Engineer: The target is hamster uteroglobin: DTCPGFFQVLEFLFMGSESSYEAALKFYNPGSDLQDSGTQLKKLVDTLPQKTRMNIMKLSEIILTSPLCNQDLSV

The starting nanobody is: EVQLVESGGGLVQPGRSLTLSCAASGFTSSTKFTGWYRQAPGKQRELVAAILNGMINYADSVKGRFTISRDNAKNSIYLQMNSLRPEDTALYYCARDSLDSDGYWYLVWGQGTQVTVSS

The two are predicted to dock like this:
């Protein structure tokens, strides 16, 4: 199963503010090293053009909703 | 104009209870994240309790003592704080996400309500 929280984290990563993304990560209590790494990733993502970020999010949705992904999760 | 207004803080003795309230107004989107944060003097703001897509989690220091809840009909978020300790003394903030017109999520913060736990 795809965790709904994972998709939410991706949405905040590409389509949210740094504070929204950091809040979503903190919800899972990752510890400071992982939180810091996530924040560094967010800063790099925010240097991408808006169209690129929107397209990556669209691509992620296509992959996550693909029948191929659902076959792996199975009946 | 989105707004969050906290209330319910005060001075209480250790072992007592308080209920904090956060009234939301002006929001037009559904929320994915809502939470309570606190900031003690000289410390960084920390997450105390949160609701993310209906899932609830708490900071370890408050588990079993604090309960977050939401009343969507009243656009309000609550924090029930039981068995209060002096180390719970802090300025408490609520936070909630909002979606802007470009489809971008951001956090909105209240001004804070002071909780002081002392003899």
């Amino acid at each position: 199963d795809t965790c709904p929280g994972f998709f939410q984290v991706l949405e905040f990563l590409f389509m949210g503010s740094e504070s929204s993304y950091e809040a979503a990560l903190k919800f899972y209590n990752p510890g400071s090293d992982l939180q810091d790494s996530g924040t560094q990733l967010k800063k790099l993502v925010d240097t991408l053009p808006q169209k690129t970020r929107m397209n990556i999010m669209k691509l992620s949705e296509i992959i996550l909703t693909s029948p191929l992904c659902n076959q792996d999760l199975s009946v | 104009e989105v707004q969050l207004v906290e209330s319910g803080g005060g001075l209480v003795q250790p072992g007592r209870s308080l209920t904090l309230s956060c009234a939301a107004s002006g929001f037009t989107s559904s929320t994915k994240f809502t939470g309570w944060y606190r900031q003690a003097p000289g410390k960084q703001r920390e997450l105390v309790a949160a609701i993310l897509n209906g899932m609830i989690n708490y900071a370890d220091s408050v588990k079993g003592r604090f309960t977050i809840s939401r009343d969507n009909a009243k656009n309000s978020i609550y924090l029930q704080m039981n068995s209060l300790r002096p180390e719970d003394t802090a300025l408490y903030y609520c936070a909630r996400d909002s979606l802007d017109s470009d489809g971008y999520w951001y956090l909105v913060w209240g001004q804070g309500t002071q909780v002081t736990v002392s003899s």

Where do they meet?

Analyst: All structures and outcomes here are computed predictions, with no binding measured. Numbering runs sequentially along each chain. The site is mostly helical. Binder CDR1 meets target Gln8, Glu11, Phe12 and Ala23, while CDR2 covers target Phe27 and Tyr28. CDR3 follows the target from Met15 to Ser20 and also reaches its Glu11 and Phe12.

Engineer: Quick check on binder mutation Asn57→Arg: gain, loss, or wash?

Analyst: A predicted loss. Asn57 rests on target Phe27 and hydrogen-bonds to its backbone. The variant has no reliable pose, so arginine's role is unclear.

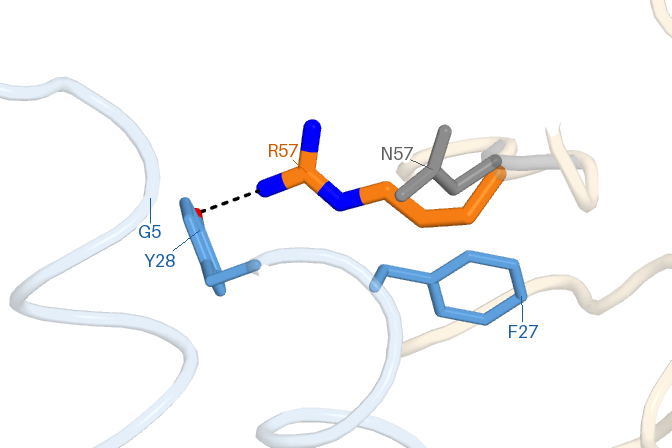
Asn57→Arg near target Phe27 and Tyr28, old binder overlaid on the new pose, with the old side chain gray, the new orange and target residues blue. Here and below, any dashes link polar atoms that lie close in one sampled model; only those that persist from model to model count as bonds in the text.

Engineer: Does Lys32→Gly + Thr34→Met + Leu52→Ile + Leu107→Phe raise affinity?

Analyst: No, predicted affinity falls. Glycine cannot keep lysine's salt bridge to target Glu11, but with four mutations and an uncertain pose, none can be singled out.

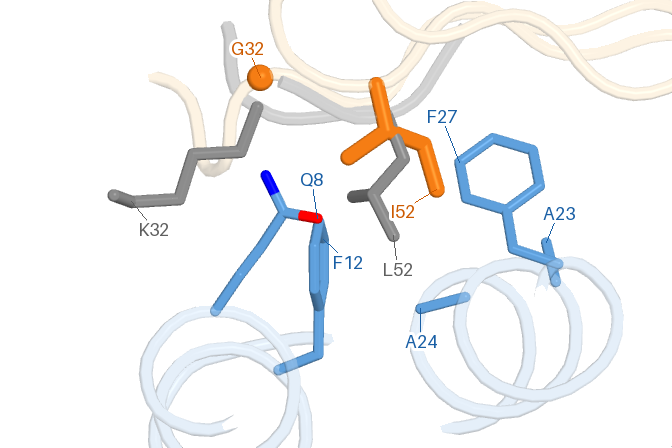
Leu52→Ile and Lys32→Gly, overlaid on the new pose, near target Gln8, Phe12 and Phe27.

Engineer: After Met55→Phe + Gly103→Ile + Tyr104→Ser, is binding more or less avid?

Analyst: Less avid, the prediction suggests. Tyr104 lies against target Met15, Gly16 and Ser17. Serine offers less surface, though no dependable pose shows whether that matters.

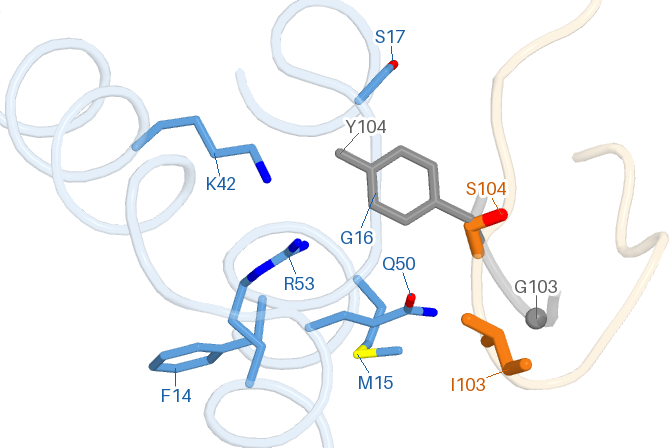
Tyr104→Ser and Gly103→Ile near target Met15, Gly16 and Ser17.

Engineer: Phe33→Met + Asn53→Tyr + Met55→Trp: gain, loss, or wash?

Analyst: A predicted wash. The original residues touch target Ala23, Gln8 and Phe27, respectively; their replacements cannot be placed with confidence.

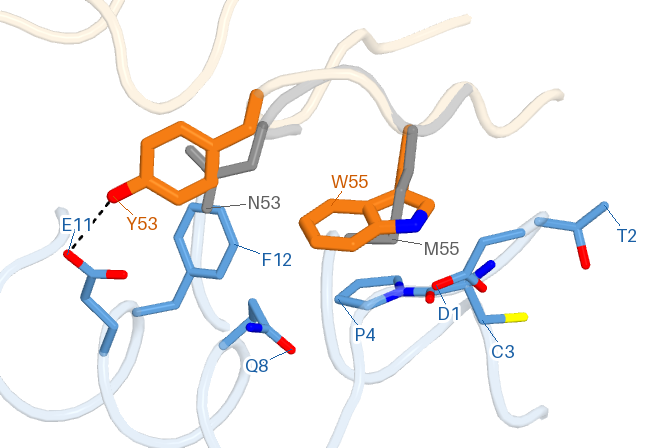
Met55→Trp and Asn53→Tyr, overlaid on the new pose, near target Pro4, Gln8 and Phe12.

Engineer: Is Leu52→Trp a gain-of-affinity mutation?

Analyst: No, predicted affinity is about unchanged. Leucine already nestles against target Phe27 and Tyr28, and where the larger ring would sit is unresolved.

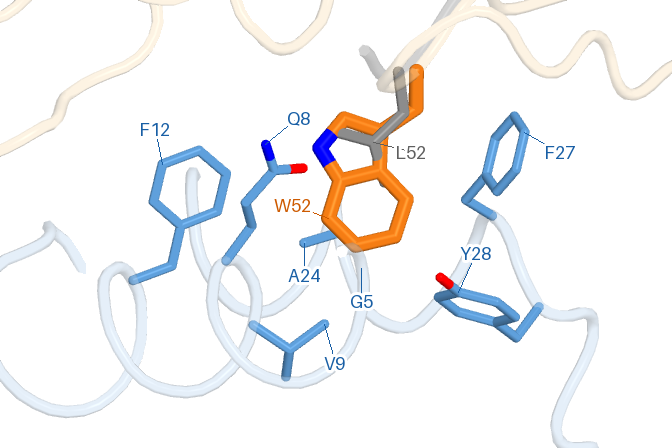
Leu52→Trp near target Phe12, Phe27 and Tyr28.

Engineer: Does Lys32→Gly + Asn53→Gly + Asn57→Arg tighten or loosen binding?

Analyst: Apparently neither, as modelled. The glycines remove two side chains that hydrogen-bond to target Gln8. Without a trustworthy pose, that tolerance is unexplained.

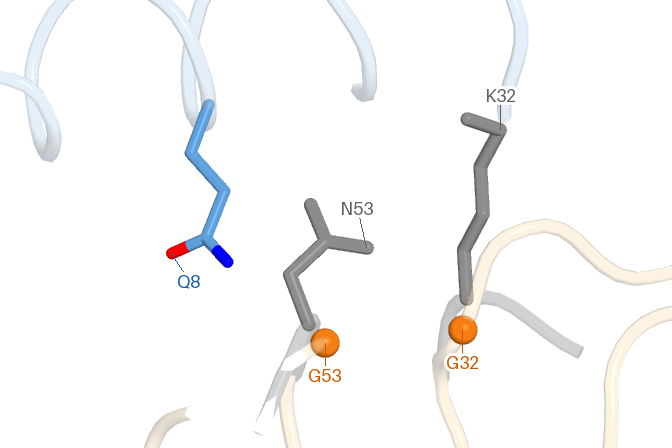
Lys32→Gly and Asn53→Gly, overlaid on the new pose, near target Gln8.

Engineer: Gain, loss, or wash for Lys32→Gly + Gly54→Asn + Leu107→Phe's separate counterpart, the variant Met55→Trp + Ile56→Tyr + Asp97→Asn + Tyr106→Ser?

Analyst: That four-mutation variant is a computed wash. Met55 leans on target Phe27, while the other three residues only graze the target. The new arrangement is uncertain.

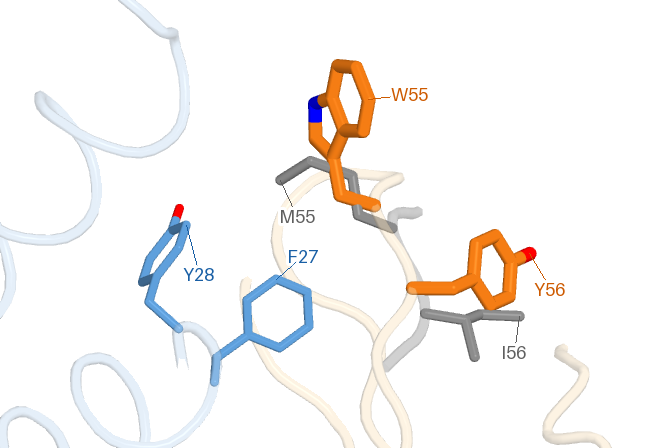
Met55→Trp and Ile56→Tyr near target Phe27 and Tyr28.

Engineer: And does Lys32→Gly + Gly54→Asn + Leu107→Phe improve affinity?

Analyst: No, expected affinity stays level. Leu107 touches target Ser19 and hydrogen-bonds to target Ser20 through its own backbone. Phenylalanine could keep such a bond, but the pose is too doubtful to tell.

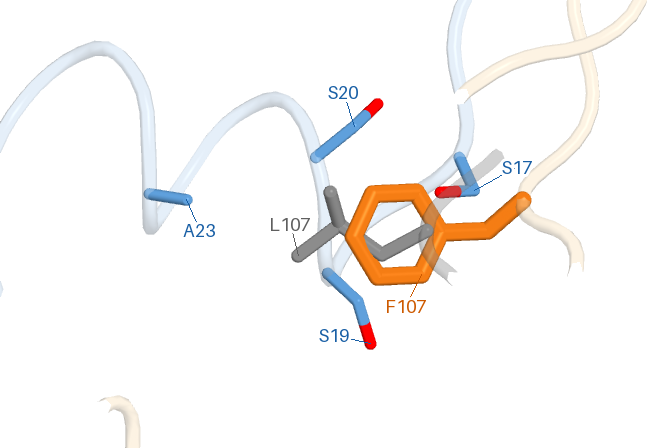
Leu107→Phe near target Ser19, Ser20 and Ala23.

Engineer: After Phe33→His + Leu52→Ile + Tyr104→Ser + Leu107→Thr, is binding more or less avid?

Analyst: Predicted binding looks unchanged, although the pose shifts. Binder position 33 moves from target Ala23 to Ser19 and Ser20. The new serine and threonine hydrogen-bond to target Arg53 and Ser17, respectively, while binder Lys32 loses its bonds to target Gln8 and Glu11. These changes may cancel.

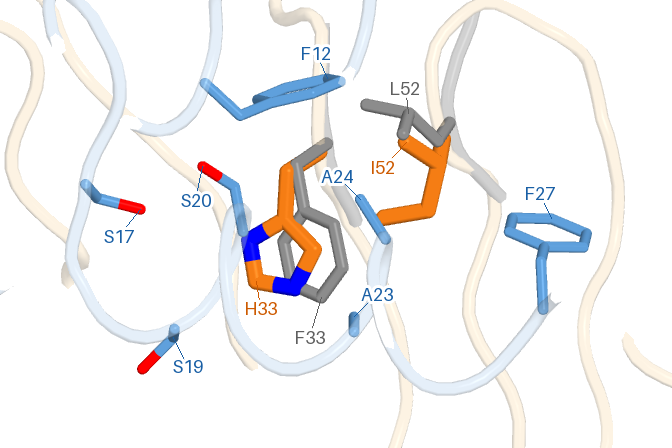
Leu52→Ile and Phe33→His, overlaid on the new pose, near target Phe12, Ser20 and Phe27.

Engineer: Quick check on Lys32→Arg + Phe33→Tyr + Asn57→Arg + Asp97→Thr: gain, loss, or wash?

Analyst: A predicted gain, so this replaces the starting design as the parent. Arg32 and Tyr33 preserve their predecessors' contacts. Arg57, unfavorable alone earlier, stays on target Phe27 without the hydrogen bond. Thr97 settles against target Phe12, which aspartate only brushes. An uncharged side chain may suit that ring better, but the mutations share the credit.

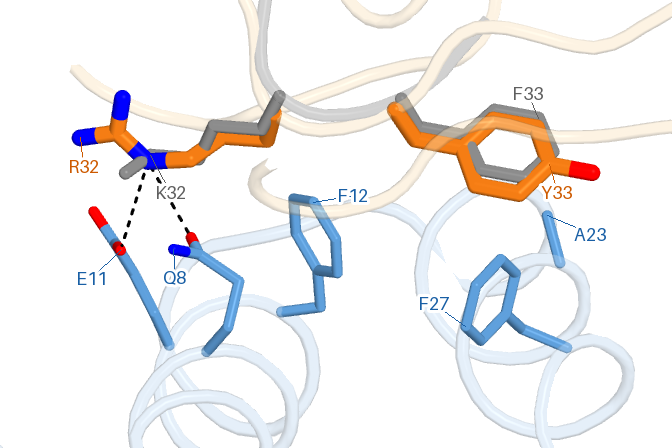
Lys32→Arg and Phe33→Tyr near target Gln8, Glu11, Phe12 and Ala23.

Engineer: Does Arg32→Gly + Tyr33→Phe + Thr97→Asp increase affinity?

Analyst: No, modelled affinity roughly matches the parent's. Arginine's bonds to target Gln8 and Glu11 disappear. Perhaps in compensation, Asp97 hydrogen-bonds to target Ser20 while still meeting target Phe12, and binder Leu52 reaches target Gln8 and Phe12.

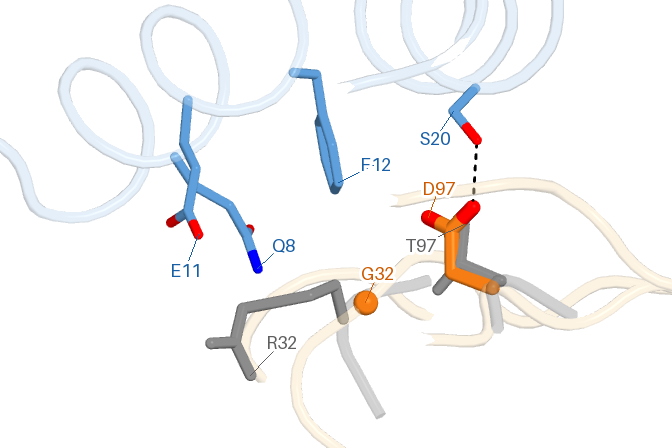
Arg32→Gly and Thr97→Asp near target Gln8, Glu11, Phe12 and Ser20.

Engineer: With Thr34→Glu + Asn53→Gly + Asp100→Leu, does it bind more or less avidly?

Analyst: More avidly, by prediction, and this becomes the parent. Positions 34 and 100 make no lasting target contact before or after, and Gly53 gives up a hydrogen bond to target Gln8. The benefit may be indirect: binder Tyr33, Leu52 and Tyr104 gain interactions with target Phe12, Gln8 and Ser17, respectively.

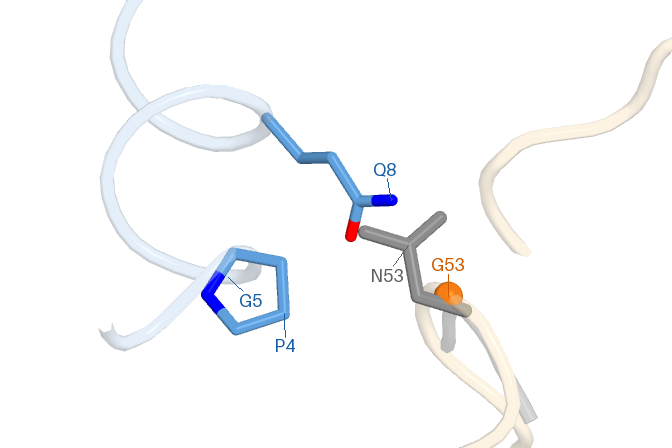
Asn53→Gly near target Pro4, Gly5 and Gln8.

Engineer: Thr97→Asp alone: gain, loss, or wash?

Analyst: A large predicted loss. Threonine sits against target Phe12, whereas the variant has no convincing pose. Burying a charge beside that ring may be costly. Aspartate is tolerated in the earlier variant with binder Gly32 and Phe33, so the cost seems to depend on its surroundings.

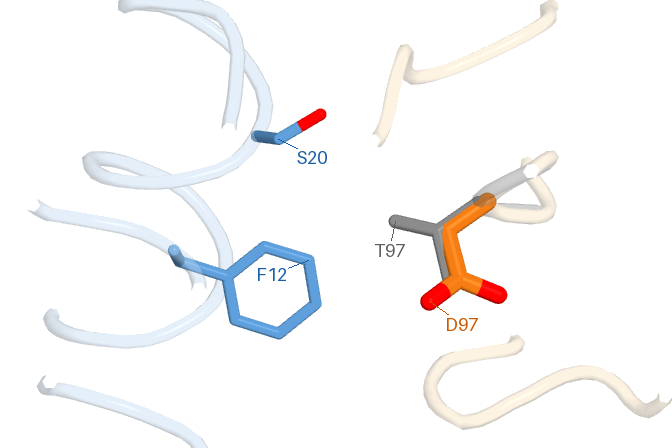
Thr97→Asp near target Phe12 and Ser20.

Engineer: Is Tyr106→Val a gain-of-affinity mutation?

Analyst: Yes, predicted affinity improves, and valine is carried forward. Both residues only skim target Ser17 and Ser20, and binder Tyr104 loses its hydrogen bond to target Ser17, so the contacts don't explain the gain.

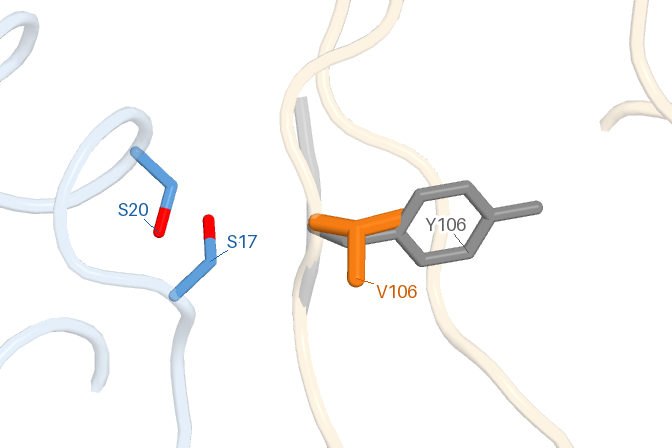
Tyr106→Val near target Ser17 and Ser20.

Engineer: After Tyr33→Phe, is binding more or less avid?

Analyst: Probably less avid, as modelled, so tyrosine stays. Both rings touch target Phe12 and Ala23, leaving no clear reason why removing the hydroxyl would hurt.

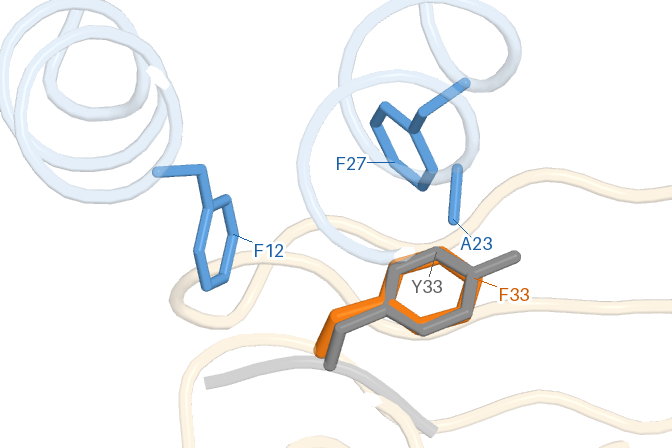
Tyr33→Phe near target Phe12, Ala23 and Phe27.

Engineer: And Tyr33→Met: gain, loss, or wash?

Analyst: A predicted wash, and the parent stands. Flexible methionine keeps those contacts and adds target Ala24, suggesting a ring is not essential. Binder Arg57 meanwhile loses contact with target Asn29 and a hydrogen bond it makes in the parent to target Phe27.

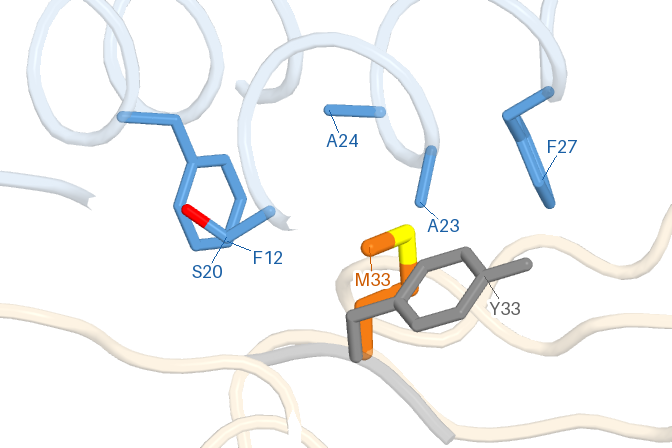
Tyr33→Met near target Phe12, Ala23 and Ala24.

Engineer: Does Gly53→Asn raise affinity?

Analyst: Yes, predicted affinity improves slightly, and the mutation is kept. Glycine hardly reaches target Gln8; asparagine lies against it and hydrogen-bonds to it. Binder Arg32 also gains a hydrogen bond there but loses its salt bridge to target Glu11, which may limit the benefit.

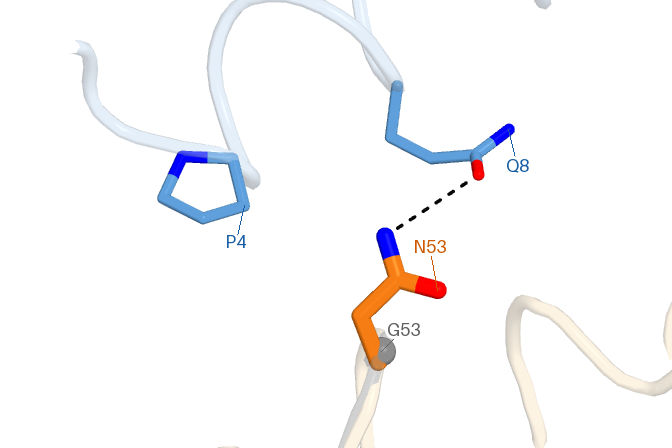
Gly53→Asn near target Pro4 and Gln8.

Engineer: Which design comes out best?

Analyst: That last variant, which is the start with Lys32→Arg + Phe33→Tyr + Thr34→Glu + Asn57→Arg + Asp97→Thr + Asp100→Leu + Tyr106→Val. It is predicted to be far better than the start, with moderate confidence in the interface. Its sequence is: EVQLVESGGGLVQPGRSLTLSCAASGFTSSTRYEGWYRQAPGKQRELVAAILNGMIRYADSVKGRFTISRDNAKNSIYLQMNSLRPEDTALYYCARTSLLSDGYWVLVWGQGTQVTVSS

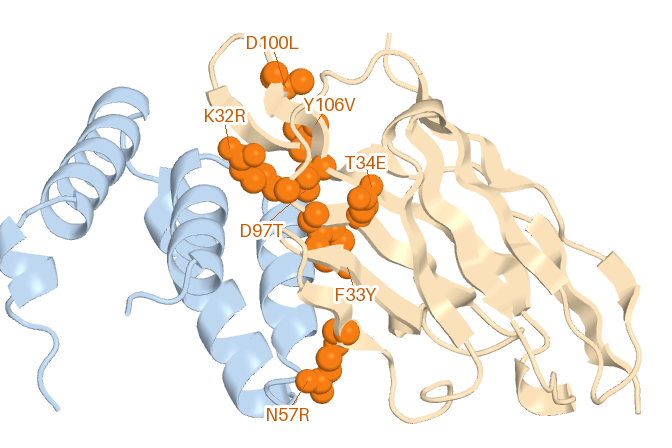
The final complex, target pale blue and binder pale orange, with side chains that differ from the start as orange spheres.

Engineer: What does this target want from a binder?

Analyst: The predictions favor covering two target rings: Phe12, with binder Arg32, Tyr33, Thr97 and Trp105, and Phe27, with binder Ala50, Leu52, Met55 and Arg57. The clearest preference is for small, uncharged threonine at binder position 97. Position 33 accepts tyrosine or methionine, while polar Arg32 and Asn53 supply hydrogen bonds to target Gln8.

In CDR3, aromatic Tyr104 and Trp105 line the target from Met15 to Ser17, though the tryptophan is never varied, and valine is favored over tyrosine at binder position 106.

The predictions argue against aspartate at 97 in the improved binder, probably against phenylalanine at 33, and against adding Arg57 alone to the start. They also caution against judging by a single contact, since predicted binding can improve even as a hydrogen bond or salt bridge disappears.